User: The target is the brain-type fatty acid-binding protein from Autobranchia, possibly just one domain of it. Where does this 63-residue minibinder sit on it?

Target: MSLVGKWEFVSADNLDQYMESTGVPEALREVARNSKPSMDIVQSGDSWSIKTTVGETVKDTTFKIGEEFESKSLTGQNLKCIVTMEGDKMTEVQTAGDVKVVITREVAGNELVSKMAFGSVVAVVKFAKA

Starting binder: NIKKELFLIIAKYILFIVLANGDPKYADILLKVVKEYVDDEDDEKYYKKLKEVIENWKRRKSQ

Backbone model:
Amino acid sequence: MSLVGKWEFVSADNLDQYMESTGVPEALREVARNSKPSMDIVQSGDSWSIKTTVGETVKDTTFKIGEEFESKSLTGQNLKCIVTMEGDKMTEVQTAGDVKVVITREVAGNELVSKMAFGSVVAVVKFAKA
Amino acid sequence: NIKKELFLIIAKYILFIVLANGDPKYADILLKVVKEYVDDEDDEKYYKKLKEVIENWKRRKSQ
């Protein structure tokens, strides 16, 4: 089963510990904890689009596999991003200076499993096919 | 340092979630936290731009 398609939130595990390890203040953790995102993943050749929806708000991230792209942090620092595929497993690496955050996405059974990793701390977010 | 860089990576997603939530108190908390990481004139410039984005968002929600 491919990553392409519409995916609805099922569960998140270890999210509070991930937010603590990545420096998200406690006051903001409640907002993330209570969000239930959905995703719409589209592929056309090497070009991918991931639309993430929370409530009525949509964020669209577009990229090409293997091509580094840059985005700006909230204070203007350059964040370097690259997305690769090995088989049906997607790996996204975001880098700022010496710091690296890794996100993987793969299908296990009928679920999309998204893992967000910083060092040894991993949050697991699961989605079901819509 | 490392904590600042890591927070800045994560904060883009946090901004998205805060705006989707809709309660302006969380946007104010995010601004306060980001201001703690402002060290120079370039940081200050981007902070002011973020503040403007949030203020405009608040005005649209109150209409």

Reply: The site spans the target's helices around T22, L28 and V31, strands carrying T52 to K59 and Q94 to V101, and the loop at L74 and T75. The binder's helix 1 makes most of the contacts, supported by helices 2 and 3. Every structure and outcome here is a computed prediction, untested by experiment.

User: With the starting binder as the parent sequence, what does K49R do?

Reply: It is predicted to leave the complex about as stable as before, so the parent sequence stays. Both side chains are positive, and neither keeps a contact with the target from this spot in helix 3.

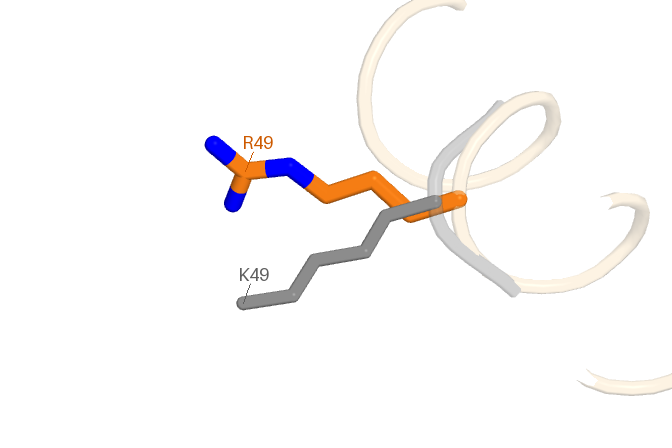
K49R, with the old side chain gray and the new one orange; target residues, blue in close-ups, are too distant to appear here. Throughout, dashed lines are the polar contacts of just the one model drawn; only those that persist from model to model count as bonds in the text.

User: What about Y13N?

Reply: Predicted stability is essentially unchanged, and the edit is not kept. In helix 1, Y13 only grazes target P37, while asparagine hydrogen bonds to target K59. That bond may do little more than replace bonds to water.

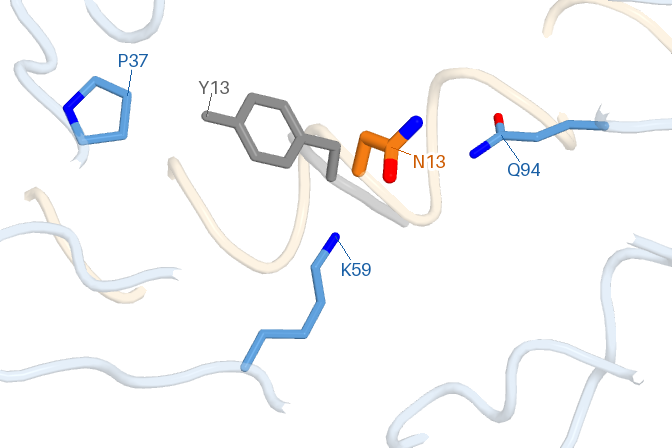
Y13N with target P37, K59 and Q94.

User: And I10M+Y13T?

Reply: This mutant is predicted to neither stabilize nor destabilize the complex, so it is set aside. In helix 1, M10 retains isoleucine's contacts with target Y18 and T22 and adds V24. Binder T13 hydrogen bonds to target K59, as asparagine does, again without evident benefit.

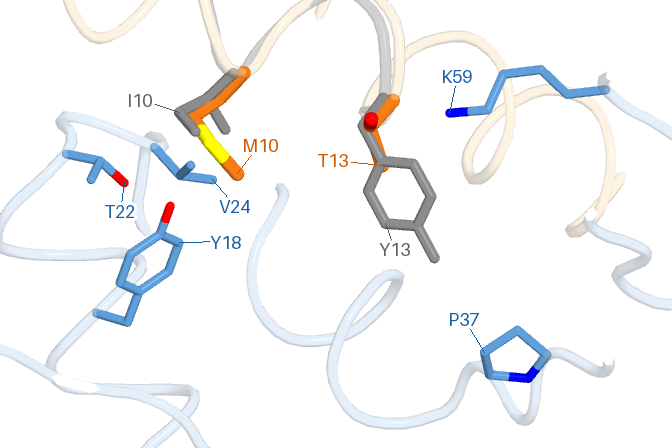
I10M+Y13T with target Y18, T22, V24, P37 and K59.

User: How does I2P fare?

Reply: I2P is predicted to stabilize the complex and enters the parent sequence. Isoleucine rests against target V99, which proline only brushes. Elsewhere, binder K12 trades a hydrogen bond to target S71 for contact with L74, and binder I10 loses target Y18. These contacts do not explain the gain, though proline often suits the start of a helix.

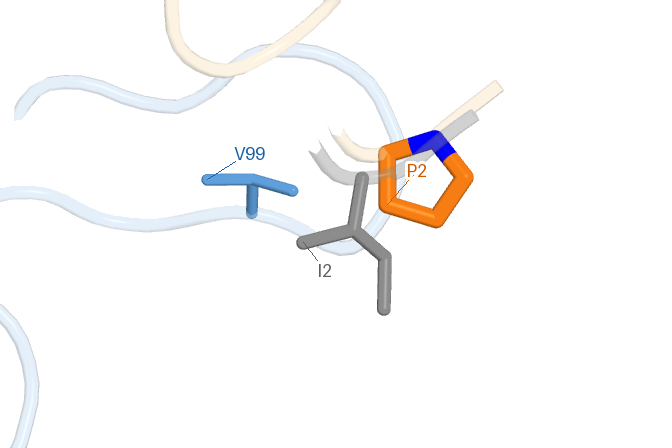
I2P beside target V99.

User: What happens with L15E+L19P?

Reply: The pair is predicted to destabilize the complex greatly and is dropped. In the parent sequence, L15 lies against target L74 and L19 grazes target T57, but the mutant cannot be placed reliably. A charge facing leucine or a proline within helix 1 could each be responsible.

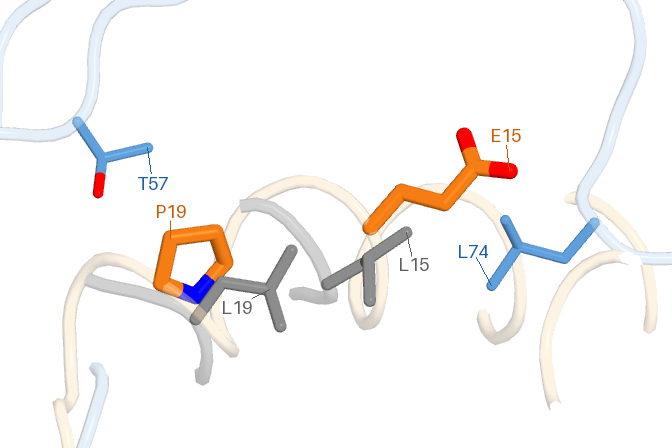
L15E+L19P laid onto the parent's pose, with target T57 and L74.

User: What does K12P do?

Reply: It is predicted to destabilize the complex, so lysine stays. Binder K12 hydrogen bonds to the backbone of target K72 and lies along S73 and L74; proline retains only S73. Binder A11 also loses target L74. Proline lacks lysine's reach and probably strains helix 1.

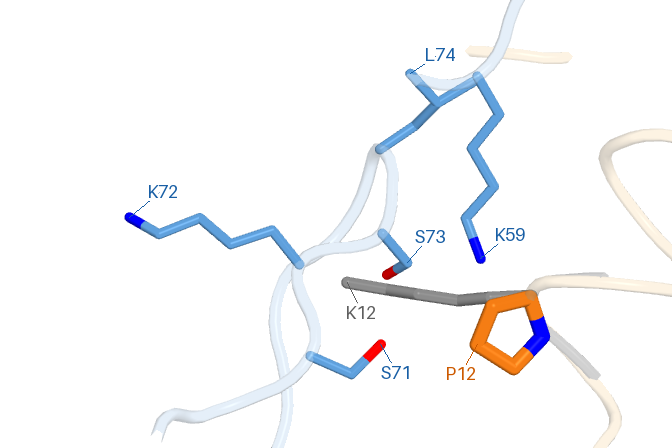
K12P with target K59, S71, K72, S73 and L74.

User: And L8V+I9E?

Reply: This mutant is predicted to destabilize the complex severely and is discarded. Binder L8 normally meets target S73 and Q77, while binder I9 nestles among target Q94, T95, A96, V99 and V101. With both edits, no dependable binding arrangement emerges. Burying glutamate in that partly hydrophobic patch is a plausible cause, though neither edit is isolated.

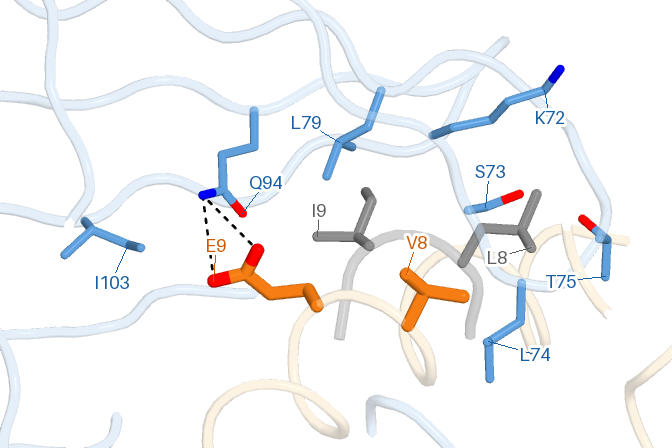
L8V+I9E with nearby target residues, including S73, L74, L79 and Q94.

User: What about Y46R, in helix 3?

Reply: Y46R is predicted to destabilize the complex and is not kept. Tyrosine covers target T75 and G76, whereas arginine touches T75 and Q77. Binder K12 also trades its bond to the target K72 backbone for one to S71 and approaches the positive target K59. The ring may help seat the binder against this loop.

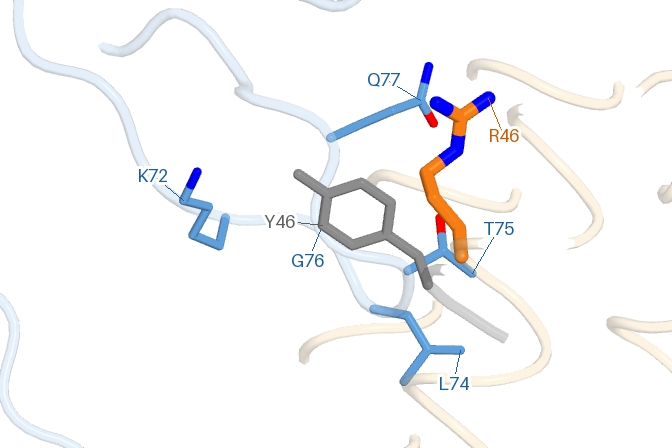
Y46R with target K72, L74, T75, G76 and Q77.

User: How does N21L+Y47F compare?

Reply: Together they are predicted to destabilize the complex, leaving the parent sequence unchanged. Late in helix 1, N21 contacts target V31, while leucine meets V54 instead. In helix 3, F47 loses tyrosine's faint contact with target L74. Either edit could account for the loss.

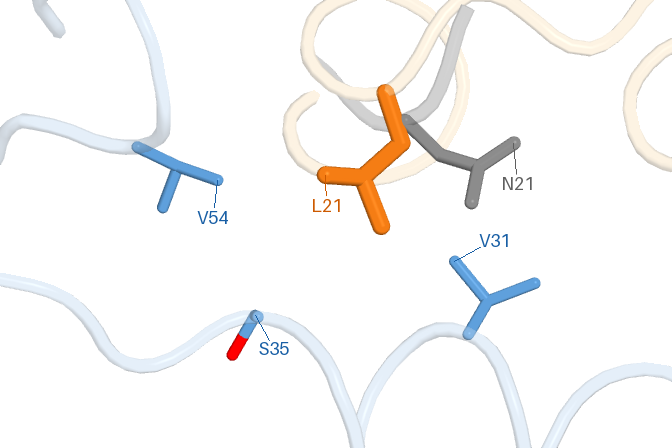
N21L with target V31, S35 and V54.

User: What comes of V18D?

Reply: It is predicted to destabilize the complex greatly, so valine remains. Binder V18 only skims target L28 and V31, yet with aspartate the binder's placement becomes uncertain. A charge probably fits poorly beside these hydrophobic residues, and aspartate may also weaken helix 1.

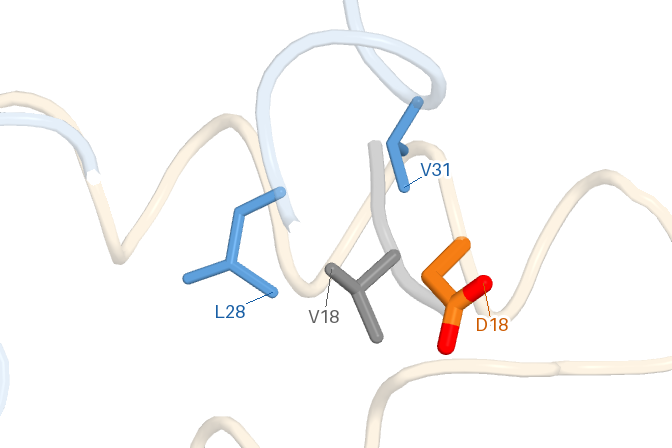
V18D with target L28 and V31.

User: And L8M?

Reply: This edit is predicted to destabilize the complex and is dropped. Leucine sits against target S73 and Q77, whereas methionine makes only glancing contacts with S73, T75, Q77 and L79. The more flexible chain seems to settle less well.

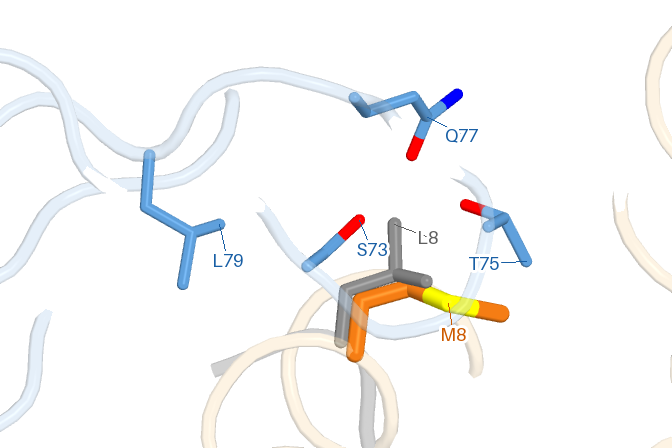
L8M with target S73, T75, Q77 and L79.

User: What does I17V do?

Reply: It is predicted to stabilize the complex, making the parent sequence I2P+I17V. Valine preserves isoleucine's contacts with target V31 and A32 and adds S35, although binder K12 and L15 ease away from target S73 and L74, respectively. A smaller hydrophobic side chain may let helix 1 fit better against the target helix.

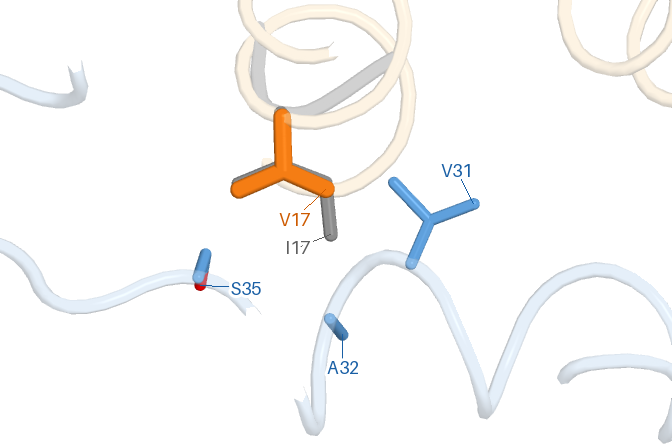
I17V with target V31, A32 and S35.

User: What about F16L+Y46F?

Reply: The mutant is predicted to destabilize the complex substantially and is rejected. Binder F16 spreads across target T52, T53, V54, T57, V58 and K59, but leucine reaches only V54 and T57. Binder F46 keeps target T75 while losing G76, and binder D43 loses its hydrogen bond to target Q77. Removing the broad ring from the strands looks costly, but the missing tyrosine hydroxyl may matter too.

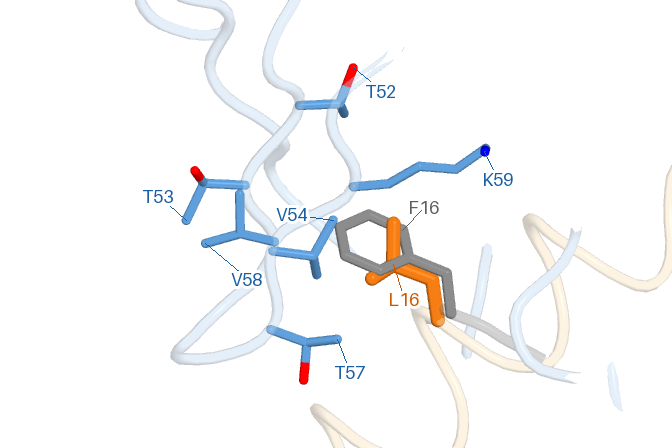
F16L with target T52, T53, V54, T57, V58 and K59.

User: How does E5R fare?

Reply: E5R is predicted to destabilize the complex greatly, so glutamate stays. Early in helix 1, E5 contacts target A96 and V99. Arginine keeps V99 and forms a salt bridge with target D98, but loses A96. Binder L8 also loses target S73, and binder D43 loses target T75 and Q77. These losses may outweigh the new charge pair.

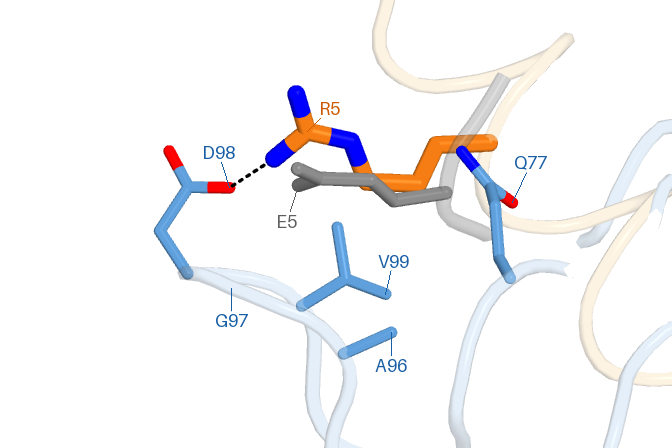
E5R with target Q77, A96, G97, D98 and V99.

User: And L8F?

Reply: Phenylalanine is predicted to destabilize the complex and is not adopted. It keeps target Q77, adding a hydrogen bond through its own backbone, but gives up S73. Binder I9, I10 and A11 lose target Q94, V24 and L74, respectively. Taken with L8M, this suggests that leucine's shape matters beyond its hydrophobicity.

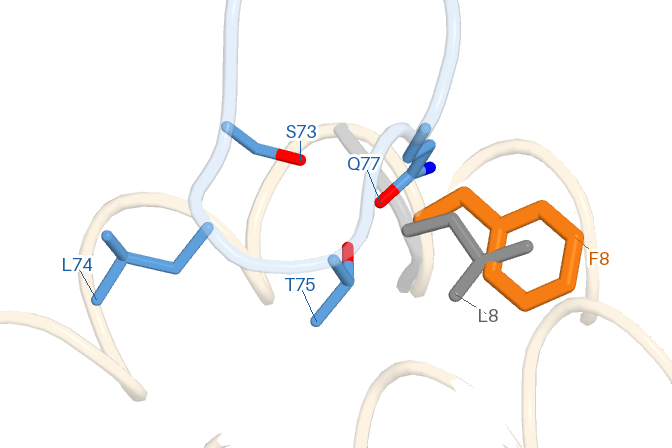
L8F with target S73, L74, T75 and Q77.

User: What happens with L15I?

Reply: It is predicted to destabilize the complex severely, and leucine is retained. In this parent sequence L15 only brushes target L74, yet the mutant has no reliable position on the target. So light a contact does not explain the result; isoleucine's branching near the backbone might disturb the binder's own packing.

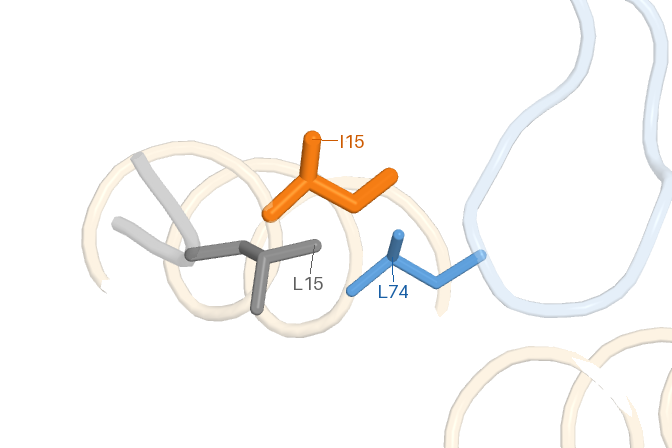
L15I laid onto the parent's pose, with target L74.

User: What does K12P do now that the parent sequence carries I17V?

Reply: Here it is predicted to destabilize the complex greatly, and it is again dropped. Proline touches target S73, forfeiting lysine's bond to the target K72 backbone and its contact with L74. Binder V34 also loses target L74, and binder D43 loses target T75 and Q77, suggesting a looser hold along that loop.

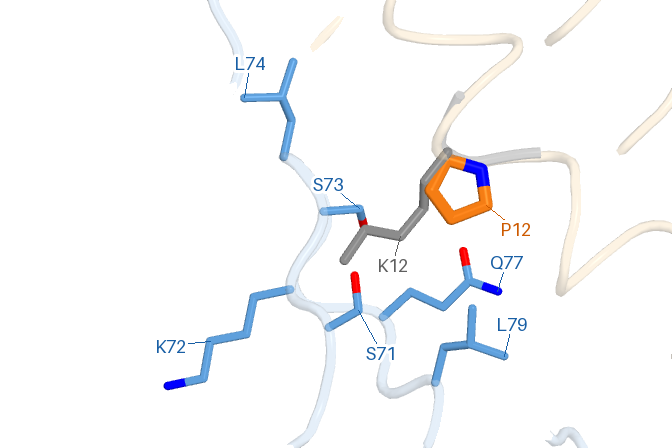
K12P with target S71, K72, S73, L74, Q77 and L79.

User: What about L6A+K49R?

Reply: The pair is predicted to stabilize the complex, and both edits join the parent sequence. In helix 1, A6 keeps leucine's contacts with target T22 and F118 but loses V99, while binder R49 has no lasting target contact. Binder K3 gains target S21 and G23, and binder F7 forms a backbone-to-backbone hydrogen bond with target T22, though some contacts elsewhere fade. Since K49R alone is neutral in the starting binder, L6A is the likelier cause, perhaps letting the helix approach more closely.

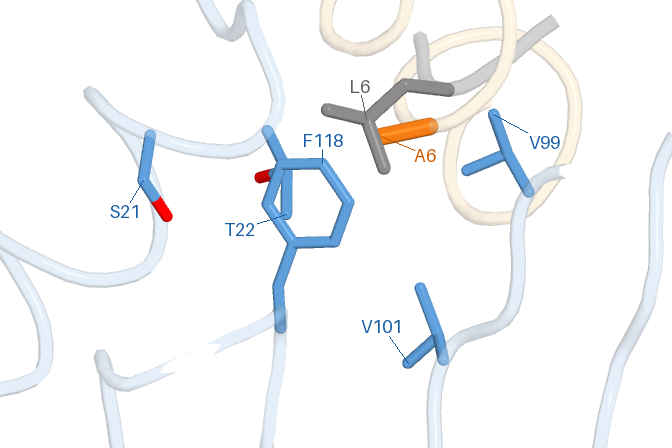
L6A with target S21, T22, V99, V101 and F118.

User: Which design is best overall?

Reply: I2P+L6A+I17V+K49R, whose modelled interface is confident and whose complex is predicted to be far more stable than the starting one.

Final binder: NPKKEAFLIIAKYILFVVLANGDPKYADILLKVVKEYVDDEDDEKYYKRLKEVIENWKRRKSQ

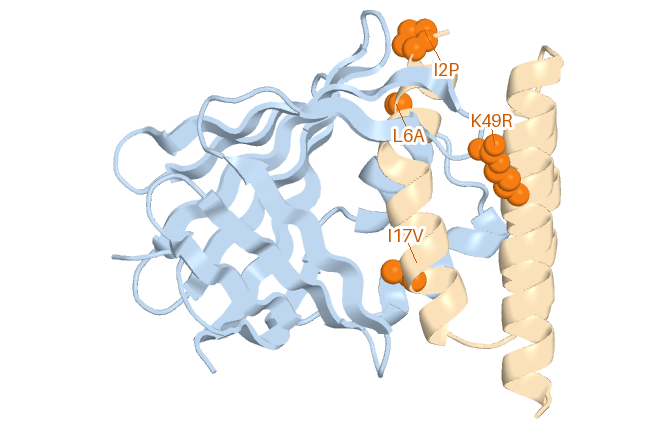
The final complex, with the target pale blue, the binder pale orange and the side chains from I2P+L6A+I17V+K49R as orange spheres.

User: What does this target want from a binder?

Reply: The predictions favor a largely hydrophobic helix 1, with aliphatic I9 against target A96, V99 and V101, and aromatic F16 across the strands from target T52 to K59, though both positions are edited only in pairs. Around the target's L74 loop, they favor leucines at binder positions 8 and 15, a lysine at 12 that reaches the target backbone, and tyrosine at 46, alongside binder D43's hydrogen bond to target Q77.

They also favor proline at binder position 2, glutamate over arginine at 5, and smaller side chains facing the target's helices: valine at 17 and probably alanine at 6. Binder positions 10, 13 and 49 tolerate the edits tried.

The predictions argue against proline inside helix 1, acidic residues facing hydrophobic patches, and assuming that similar hydrophobic side chains are interchangeable. They favor preserving the fit across the whole site over adding an isolated hydrogen bond or salt bridge.